Designing a nanobody against a cupin domain-containing protein

The target is a cupin domain-containing protein from Micrococcales, and the sequence used may be just one domain of it. Its binding site combines helices and loops, with hydrophobic side chains alongside polar groups.

Target sequence: MLHALRMRSTFYCHAELGEPWALEMPAIADSISFHVVTSGICWLRLPDADPRELRAGDLALVPHGLGHDLASTENAAPGPRVDLLPQHYVTEQYSVLHHGGTGRAAQLICGVVSFDDPAARQLMRALPPVIFVGGDTVSAASSIRDTLRLMAGELSRPQPGGEAVATRLADILVVQAIRAWIASDLDAGAGWLGALQDERIGRAL

Starting nanobody: DVQLQASGGGSVQAGGSLRLSCVASQNISSIPVVGWYRQVPGSQRERVALIFAGITEYAGSVEGRFTISRDNAKNSIYLQMNNLKPEDSAVYYCRAKNSYSYWGQGTQVTVSS

The two are predicted to dock like this:
Amino acid sequence: MLHALRMRSTFYCHAELGEPWALEMPAIADSISFHVVTSGICWLRLPDADPRELRAGDLALVPHGLGHDLASTENAAPGPRVDLLPQHYVTEQYSVLHHGGTGRAAQLICGVVSFDDPAARQLMRALPPVIFVGGDTVSAASSIRDTLRLMAGELSRPQPGGEAVATRLADILVVQAIRAWIASDLDAGAGWLGALQDERIGRAL
Amino acid sequence: DVQLQASGGGSVQAGGSLRLSCVASQNISSIPVVGWYRQVPGSQRERVALIFAGITEYAGSVEGRFTISRDNAKNSIYLQMNNLKPEDSAVYYCRAKNSYSYWGQGTQVTVSS
């Protein structure tokens, strides 16, 4: 099903953050942003949606490359653009960011995955603007945790070929997150019906 | 709030065919995921077939025998089931998903040997 995805390149940032903090993520065409909380708490905020809390082990995707921000609290003041902050570049595709104050710590793995395949563009446009994946899904959460554990290991202990391994793990993580979103239900209560919203998707595929 | 109405179940002998239909209460052309699932009492609901952004996927046990389709003009999702086997007996549920899932009420399929 998702084998049609062909990722061109990946950029990673390992962020070590101290409250208070906020980071603006600029819009990037033909890209997928992902954010993984490895420690602490992060809020993802979009102009036209309610803020969403992410805890350790949670993941968010932004499949349309929309601008968004991340923050230490729901109501934190806006922060600087992440691409304008000083970062330590381990490679051209992987950096470490230290940002914020001395308060409550958080650690994130953030990435941008670019694609140039028209089929991948069509698939990403079929998704909602943001996907959240957390520990509320049993089997998909287990696979995602394993991938996150491997990514954290690669980033904490750099080895020859580590960038290539992390890039492949990011591709896997994106596929796993989409699978988990397809599998998830928000409300499967007594009935098989839940409260839902329509989304506009063409059949140009 | 999309409501799904499943129909087309029934009893059939092994080797027979059935066509399941699922009609939505409103336009579903923008919904990225549609599918059919089935459940046998005492078991977890399992995916039978789905369409995601024009790409189809089937459970291995039904591939080559079942065909999922959608007709956006009729707000409908179909499952054509050919060469039915007793192990295909279950309640079949249609699904449409965006940020939320919409489920049909289910339709019973019973395949006798």
């Amino acid at each position: 099903m998702l084998h049609a995805l062909r990722m061109r390149s990946t950029f990673y940032c390992h962020a070590e953050l101290g409250e208070p903090w906020a980071l603006e993520m600029p819009a990037i065409a033909d890209s997928i942003s992902f954010h993984v909380v490895t420690s602490g708490i992060c809020w993802l905020r979009l102009p036209d949606a309610d803020p969403r809390e992410l805890r350790a082990g949670d993941l968010a995707l932004v499949p349309h490359g929309l601008g968004h921000d991340l923050a230490s609290t729901e109501n934190a003041a806006p922060g600087p653009r992440v691409d304008l902050l000083p970062q330590h570049y381990v490679t051209e595709q992987y950096s470490v960011l230290h940002h914020g104050g001395t308060g409550r710590a958080a650690q994130l793995i953030c990435g941008v995955v670019s694609f140039d395949d028209p089929a991948a563009r069509q698939l990403m446009r079929a998704l909602p603007p943001v996907i959240f994946v957390g520990g509320d899904t049993v089997s998909a959460a287990s696979s995602i945790r394993d991938t996150l554990r491997l990514m954290a290991g690669e980033l904490s202990r750099p080895q020859p070929g580590g960038e290539a391994v992390a890039t492949r793990l990011a591709d896997i993580l994106v596929v796993q997150a989409i699978r988990a979103w397809i599998a998830s239900d928000l409300d499967a209560g007594a009935g098989w019906l839940g409260a839902l919203q329509d989304e506009r998707i063409g059949r140009a595929l | 709030d999309v409501q799904l109405q499943a129909s087309g179940g029934g009893s059939v002998q092994a080797g027979g065919s059935l066509r399941l239909s699922c009609v939505a209460s409103q336009n579903i052309s923008s919904i990225p995921v549609v599918g059919w699932y089935r459940q046998v009492p005492g078991s977890q609901r399992e995916r039978v077939a789905l369409i995601f952004a024009g790409i189809t996927e089937y459970a291995g046990s039904v591939e080559g025998r079942f065909t999922i389709s959608r007709d956006n003009a009729k707000n409908s999702i179909y499952l054509q089931m050919n060469n039915l086997k007793p192990e295909d007996s279950a309640v079949y549920y249609c699904r449409a998903k965006n940020s939320y899932s919409y489920w049909g009420q289910g339709t019973q399929v019973t395949v006798s040997s």

All structures and outcomes here are computed, so the binding effects, however plausible, remain unmeasured predictions. Numbering is sequential along each chain, rather than by an antibody scheme.

At the start, the nanobody's Val33 and Lys97 rest on the target's Trp181 and Ile182, and its Phe52 meets a hydrophobic patch around target Leu123. Nanobody Arg95, Ser101 and Trp103 gather around target Asp185. Each design alters the current lead, the best so far.

1. What does V33F/N98L/S99D do to the starting nanobody? It is predicted to be very harmful, and the starting design remains the current lead. Val33 in CDR1 packs against target Trp181 and Ile182, while Asn98 and Ser99 in CDR3 only graze the target. Phenylalanine may be too bulky for the valine's place, but the variant has no reliable binding geometry in which to check that.

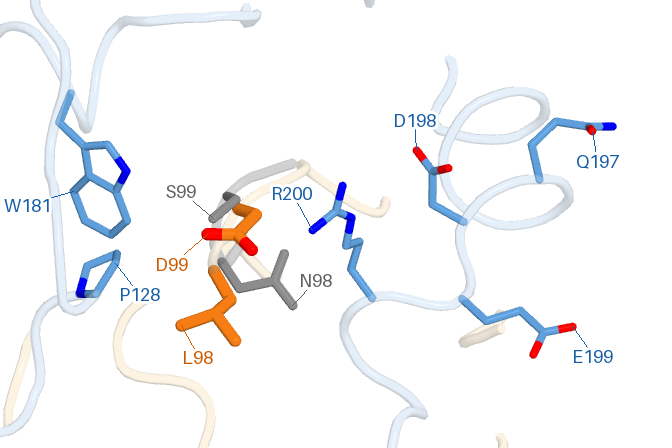
S99D and N98L are shown near target Trp181 and Gln197, with old side chains gray, new ones orange and target residues blue. Only one of the repeated predictions is pictured each time, with dashes for its possible hydrogen bonds; a bond that most other predictions lack is treated as absent in the text.

2. How does I31L/E57D/N98Y/Y100R compare with the start? It is superior by the score and becomes the current lead. The nanobody shifts, and its new Tyr98 lies against target Leu127, Pro128, Gln197 and Arg200, offering far more packing surface than asparagine. The backbones of nanobody Tyr98 and Arg100 hydrogen-bond to target Gln197. Leu31 in CDR1 reaches target Ile201, as do nanobody Val2 and Gln26, while Asp57 in CDR2 contributes little contact. The tyrosine looks important, though the changes share the credit.

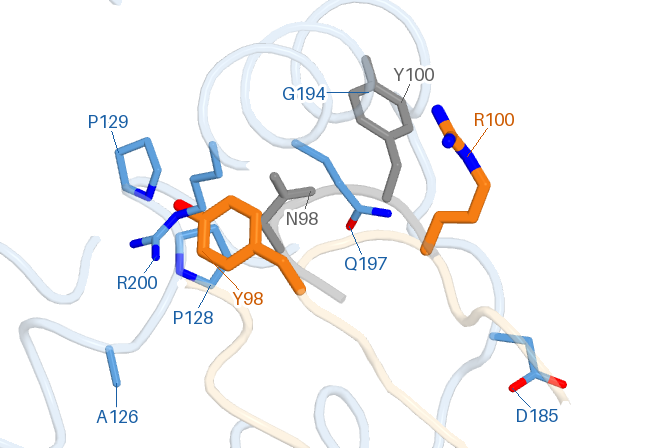
N98Y and Y100R are shown with target Pro128, Gln197 and Arg200.

3. Can CDR2 accept F52K? The change is predicted to be severely harmful, leaving no dependable pose. The nanobody's Phe52 sits among target Leu2, Leu123, Leu127, Trp181 and Ile182. Lysine probably fails because it removes a broad nonpolar ring and brings a charge into oily surroundings.

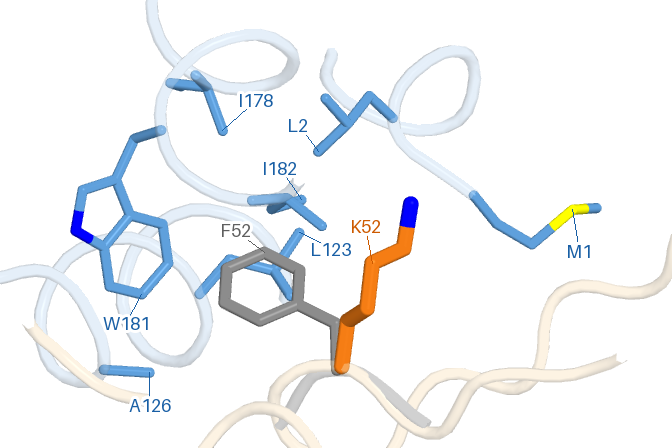
F52K, overlaid on the earlier pose, is shown with target Leu123, Trp181 and Ile182.

4. What comes of S99T in CDR3? It is predicted to be helpful and joins the current lead. Like serine, Thr99 packs on target Leu193 and hydrogen-bonds through its backbone to Gln197. Its hydroxyl now also bonds to the target's Leu193 backbone and Gln197, although nanobody Tyr98 loses a backbone bond to target Trp181. Threonine's extra methyl group may hold the hydroxyl in a useful orientation.

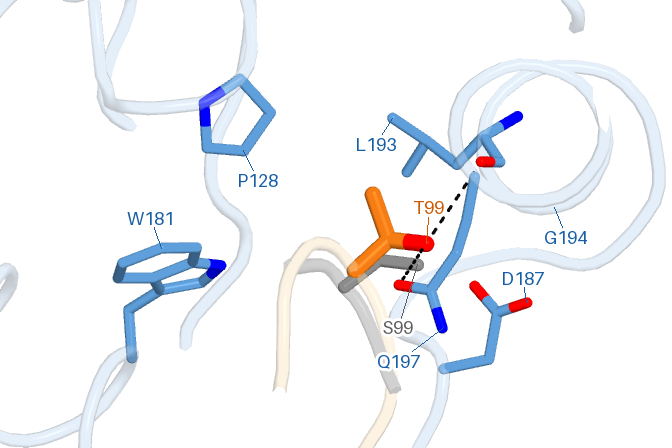
S99T is shown with target Leu193, Gly194 and Gln197.

5. Where does N27S/K97L/R100Q rank? It is far inferior by the score, with no trustworthy placement on the target. In the current lead, Asn27 of CDR1 hydrogen-bonds to the backbone of target Gly202 and Arg203. Lys97 bonds to the backbone of target Trp181 and Ser184, and Arg100 forms a salt bridge with target Asp198. Leucine's side chain cannot donate hydrogen bonds and glutamine has no charge, so several losses may combine.

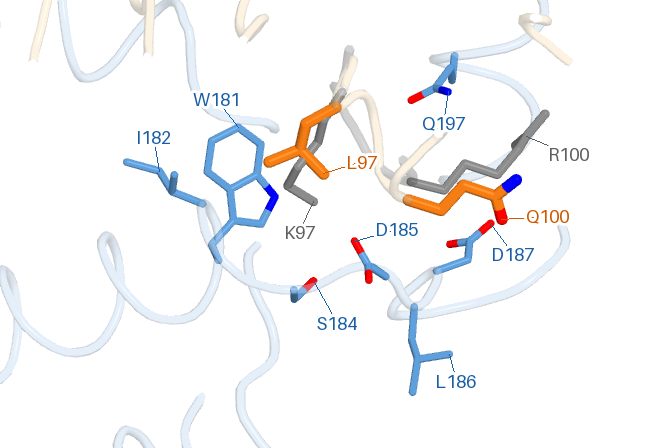
K97L and R100Q, overlaid on the earlier pose, are shown with target Trp181, Ser184 and Gln197.

6. What happens with L31I/F52L/Y98G? The design is predicted to be very harmful to binding. Ile31 loses leucine's contacts with target Gln197 and Ile201, Leu52 retains only Met1 and Leu123 of the target's hydrophobic patch, and Gly98 merely brushes target Trp181. The nanobody shifts toward target Asp185 and Leu186 and releases Ile201 and Gly202. The new contacts apparently cannot make up for the lost packing.

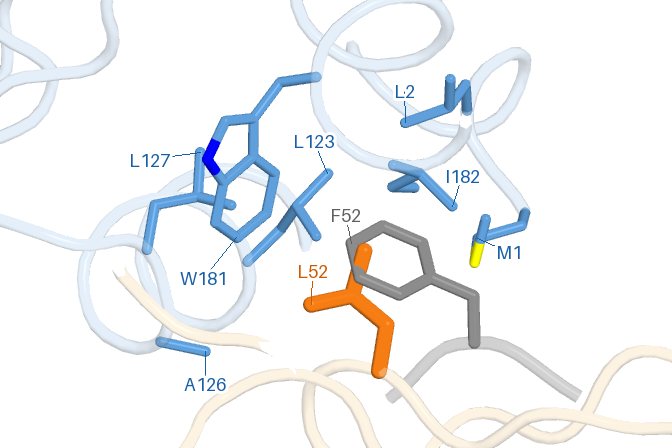
F52L is shown with target Met1, Leu123, Trp181 and Ile182.

7. How does N27L/S30R/F52L/Y102F fare? By the score, it is markedly inferior. Leu27 and Arg30 in CDR1 lose the hydrogen bonds their predecessors make to the backbone of target Arg200, Gly202 and Arg203. Phe102 in CDR3 lacks the hydroxyl that bonds to target Gln197 and makes no lasting contact. Leu52 again covers less of the hydrophobic patch. Arg30 may also be repelled by the target's arginines, though no single cause is isolated.

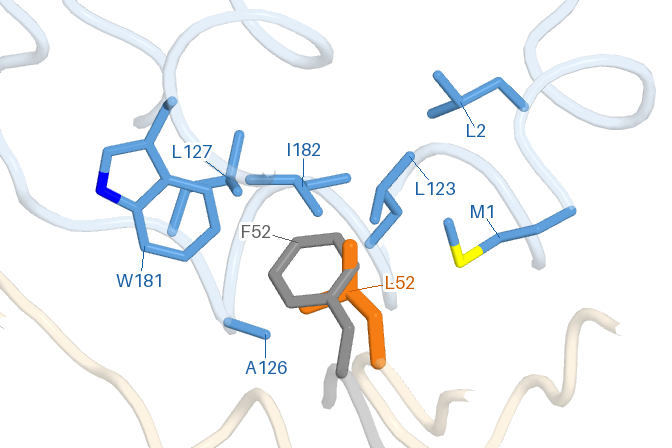
F52L is shown with target Leu2, Leu123, Ala126 and Leu127.

8. What is the effect of S29G/K97H/T99K? It is predicted to be strongly harmful, and no credible pose emerges. Glycine removes the side chain of nanobody Ser29, which touches target Leu205. Histidine at 97 probably lacks lysine's reach to the target backbone at Trp181 and Ser184. Lysine at 99 replaces the compact hydroxyl-bearing side chain that fits beside target Leu193 and Gln197.

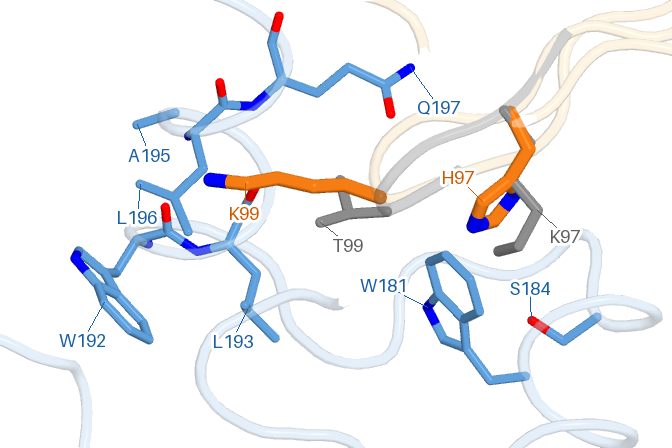
K97H and T99K, overlaid on the earlier pose, are shown with target Trp181, Leu193 and Gln197.

9. What about A53V/Y98G/T99N/R100G? This design is inferior by a wide margin in the score. Val53 in CDR2 packs more fully on target Leu123 and Ala126 than alanine does. However, CDR3 positions 98 to 100 lose their hydrogen bonds to target Gln197 and the salt bridge to Asp198, and the displaced nanobody leaves target Ile201 and Gly202. Any benefit from valine seems to be overwhelmed.

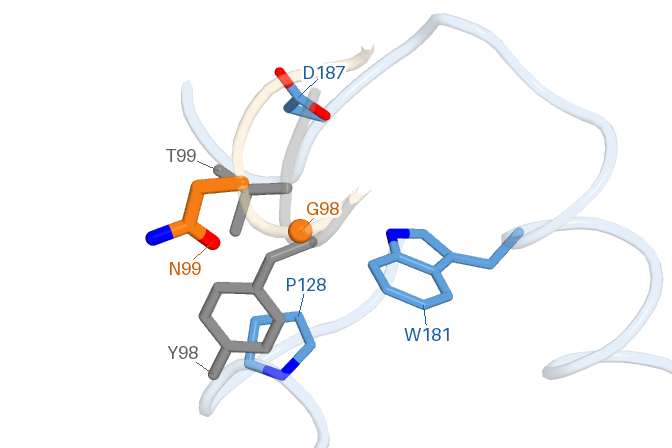
Y98G and T99N are shown with target Pro128, Trp181 and Asp187, with the old binder overlaid on the new pose.

10. What follows from S30D/L50W/Y102L? The combination is predicted to be helpful and becomes the current lead. Asp30 in CDR1 stays against target Arg200 and adds a salt bridge to Arg203, suiting this positively charged loop. Trp50 in CDR2 packs on target Ile182, whereas leucine touches Met1. Leu102 gives up tyrosine's hydrogen bond to target Gln197 and makes only light contact. The charge pairing and larger ring plausibly outweigh that loss, but neither is tested alone.

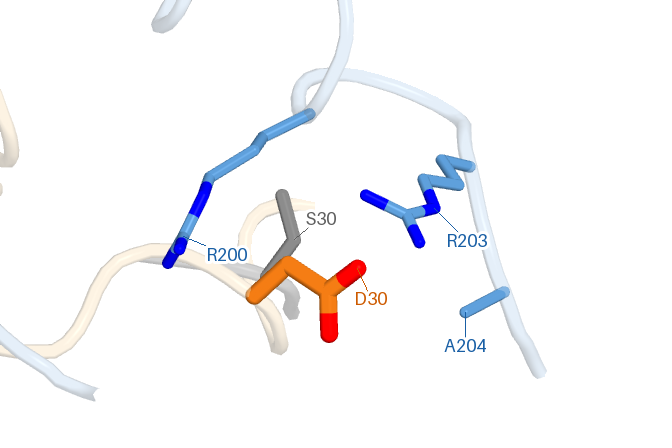
S30D is shown with target Arg200, Arg203 and Ala204.

11. How does CDR3 respond to K97Y? The change alone is predicted to be very harmful, with no convincing complex. The nanobody's Lys97 lays its hydrocarbon stem on target Trp181 and Ile182 while its amine bonds to the backbone of Trp181 and Ser184. A rigid tyrosine probably cannot do both jobs, and the earlier leucine and histidine designs are consistent with that reading.

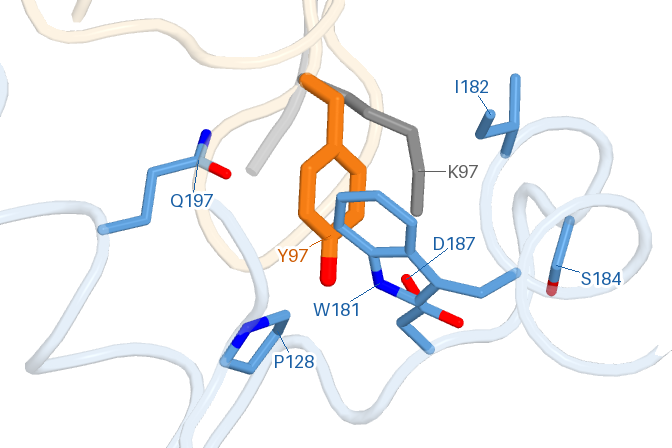
K97Y, overlaid on the earlier pose, is shown with target Trp181, Ile182 and Ser184.

12. Where does D30S/W50L/F52L/Y98G stand? Its score makes it far inferior to the current lead. Ser30 loses the salt bridge to target Arg203, Leu50 scarcely reaches target Ile182, and Leu52 keeps only target Leu123. With Gly98 nearly out of contact, the nanobody slides toward target Asp185 and Leu186. Ser30 and Leu50 both belong to earlier leads, so the lost rings at 52 and 98 are the likelier causes.

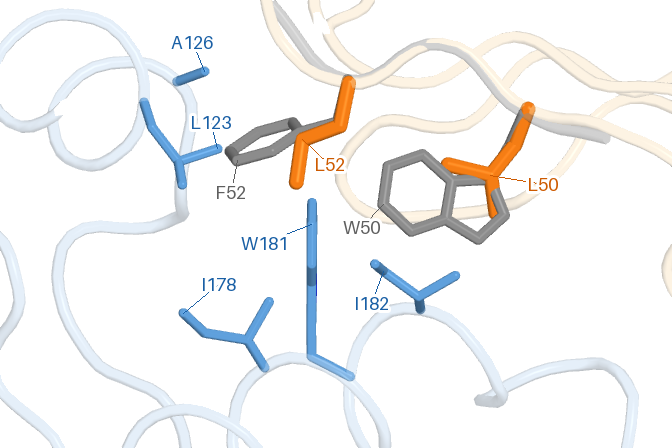
F52L and W50L are shown with target Leu123, Trp181 and Ile182, with the old binder overlaid on the new pose.

13. What does W50L/Y98D/L102Y bring? A strongly harmful effect is predicted. Leu50 has little hold on target Ile182, the restored Tyr102 finds no stable partner, and Asp98 only skims target Trp181. The pose moves away from target Ile201 and Gly202. Because earlier leads carry Leu50 and Tyr102, suspicion falls on the small, charged aspartate replacing a broad ring.

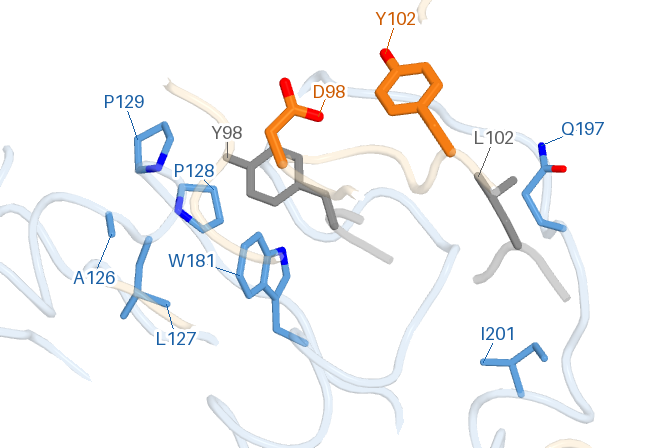
Y98D and L102Y are shown with target Pro128, Trp181, Gln197 and Ile201.

14. What does Y98N do by itself? Restoring the starting residue makes the design much inferior by the score. Asn98 loses tyrosine's packing on target Leu127, Pro128, Leu196, Gln197 and Arg200, keeping just a faint touch on Trp181. As the nanobody shifts, its Val2, Gln26 and Asn27 also detach from target Ile201 and Gly202. This single change suggests that Tyr98 anchors the whole arrangement.

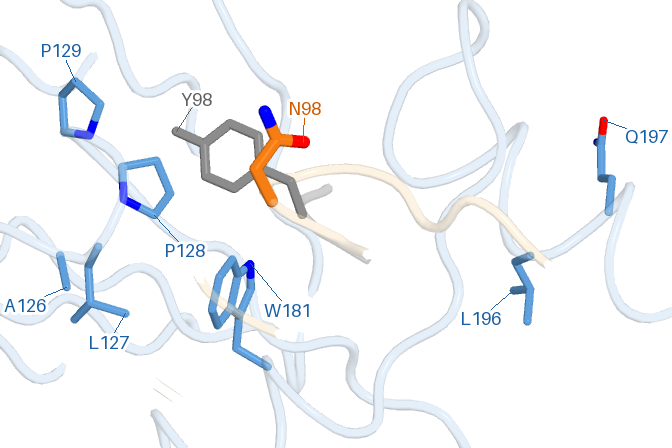
Y98N is shown with target Leu127, Pro128, Trp181 and Gln197.

15. How does Q26Y/P32W/D57W/Y98I turn out? It is predicted to be highly harmful, and its placement is uncertain. Large rings replace nanobody Gln26, which rests on target Ile201, Pro32, which rests on Ala126, and Asp57, which grazes Met1. Crowding is possible, but losing Tyr98 could be enough: isoleucine is hydrophobic yet lacks tyrosine's flat shape and reach.

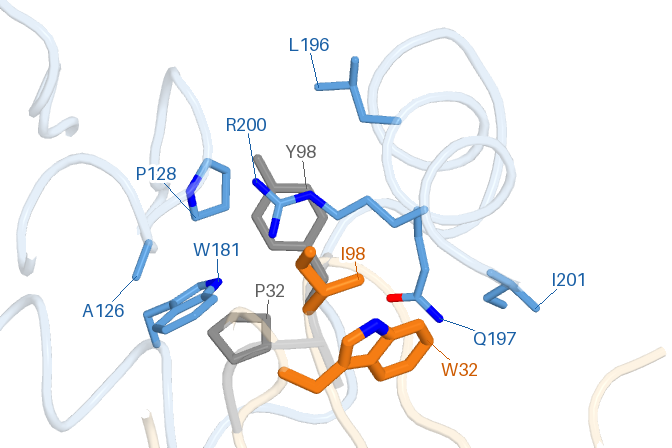
Y98I and P32W, overlaid on the earlier pose, are shown with target Ala126, Pro128 and Gln197.

16. What is the result of W50K/D57F/R95T? The score ranks it as greatly inferior, and no pose is well supported. Lys50 puts a charge where tryptophan covers target Ile182. Thr95 cannot reproduce arginine's salt bridge to target Asp185 and is probably too short to bond to the backbone of Ile182 and Ser184. The part played by Phe57, at the interface's edge, is unclear.

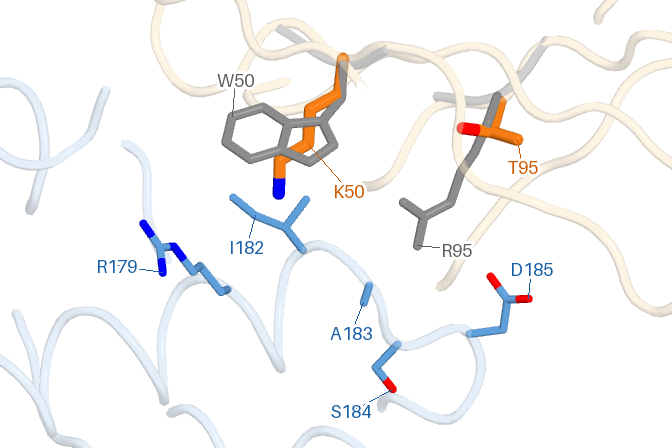
W50K and R95T, overlaid on the earlier pose, are shown with target Ile182, Ser184 and Asp185.

17. How does N27D/Y98F/T99D perform? It too is predicted to be very harmful and yields no reliable pose. Aspartate side chains normally cannot donate hydrogen bonds, as nanobody Asn27 does to the backbone of target Arg203 and Ala204, and Thr99 to that of Leu193. Asp99 may also be repelled by target Asp198. Phe98 keeps the ring, and these combined changes cannot show whether tyrosine's hydroxyl matters.

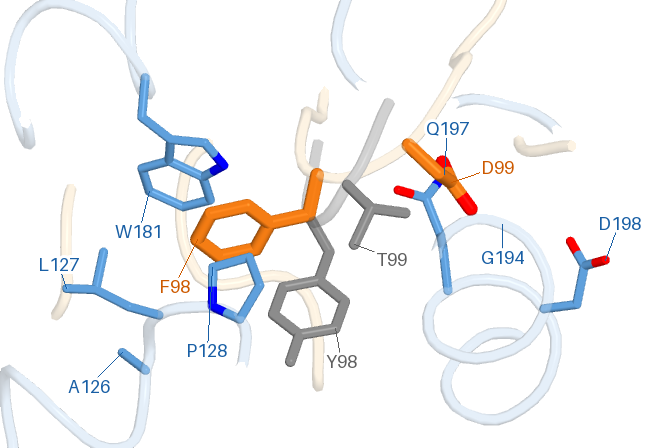
Y98F and T99D, overlaid on the earlier pose, are shown with target Pro128, Gln197 and Asp198.

The best overall is design 10, which carries S30D/I31L/L50W/E57D/N98Y/S99T/Y100R/Y102L. It is far superior to the start by the score, and its interface is predicted with confidence.

Final nanobody: DVQLQASGGGSVQAGGSLRLSCVASQNISDLPVVGWYRQVPGSQRERVAWIFAGITDYAGSVEGRFTISRDNAKNSIYLQMNNLKPEDSAVYYCRAKYTRSLWGQGTQVTVSS

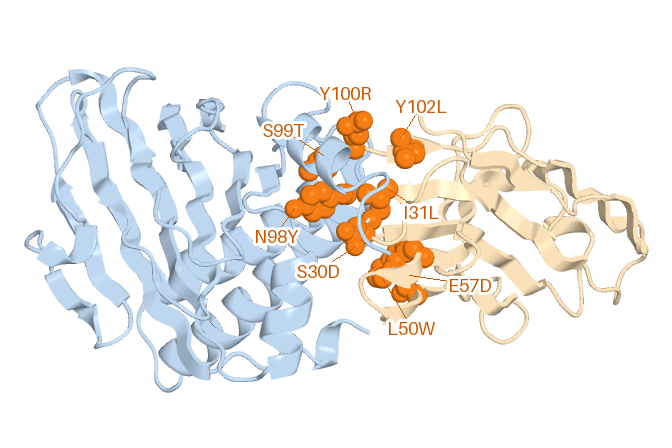
The final complex shows the target in pale blue and the nanobody in pale orange, with side chains that differ from the start as orange spheres.

For this target, the predictions favor aromatic rings at nanobody positions 52 and 98. Phe52 covers the hydrophobic patch around target Leu123 and Ile182, while Tyr98 spans target Pro128 and Gln197. Between them, a long, flexible Lys97 is favored for packing on target Trp181 while bonding to its backbone. At 99, threonine's compact hydroxyl-bearing side chain suits target Leu193 and Gln197.

With less direct evidence, the predictions favor tryptophan at 50 against target Ile182 and a hydrogen-bond donor such as Asn27 facing the target backbone near Arg203. They also favor complementary charges: nanobody Asp30 with target Arg203, Arg95 with Asp185, and Arg100 with Asp198.

They argue against charging position 52, shrinking the side chains at 52 or 98, replacing Lys97, and removing donors that face the target backbone. New contacts elsewhere do not make up for those losses in any design modelled here.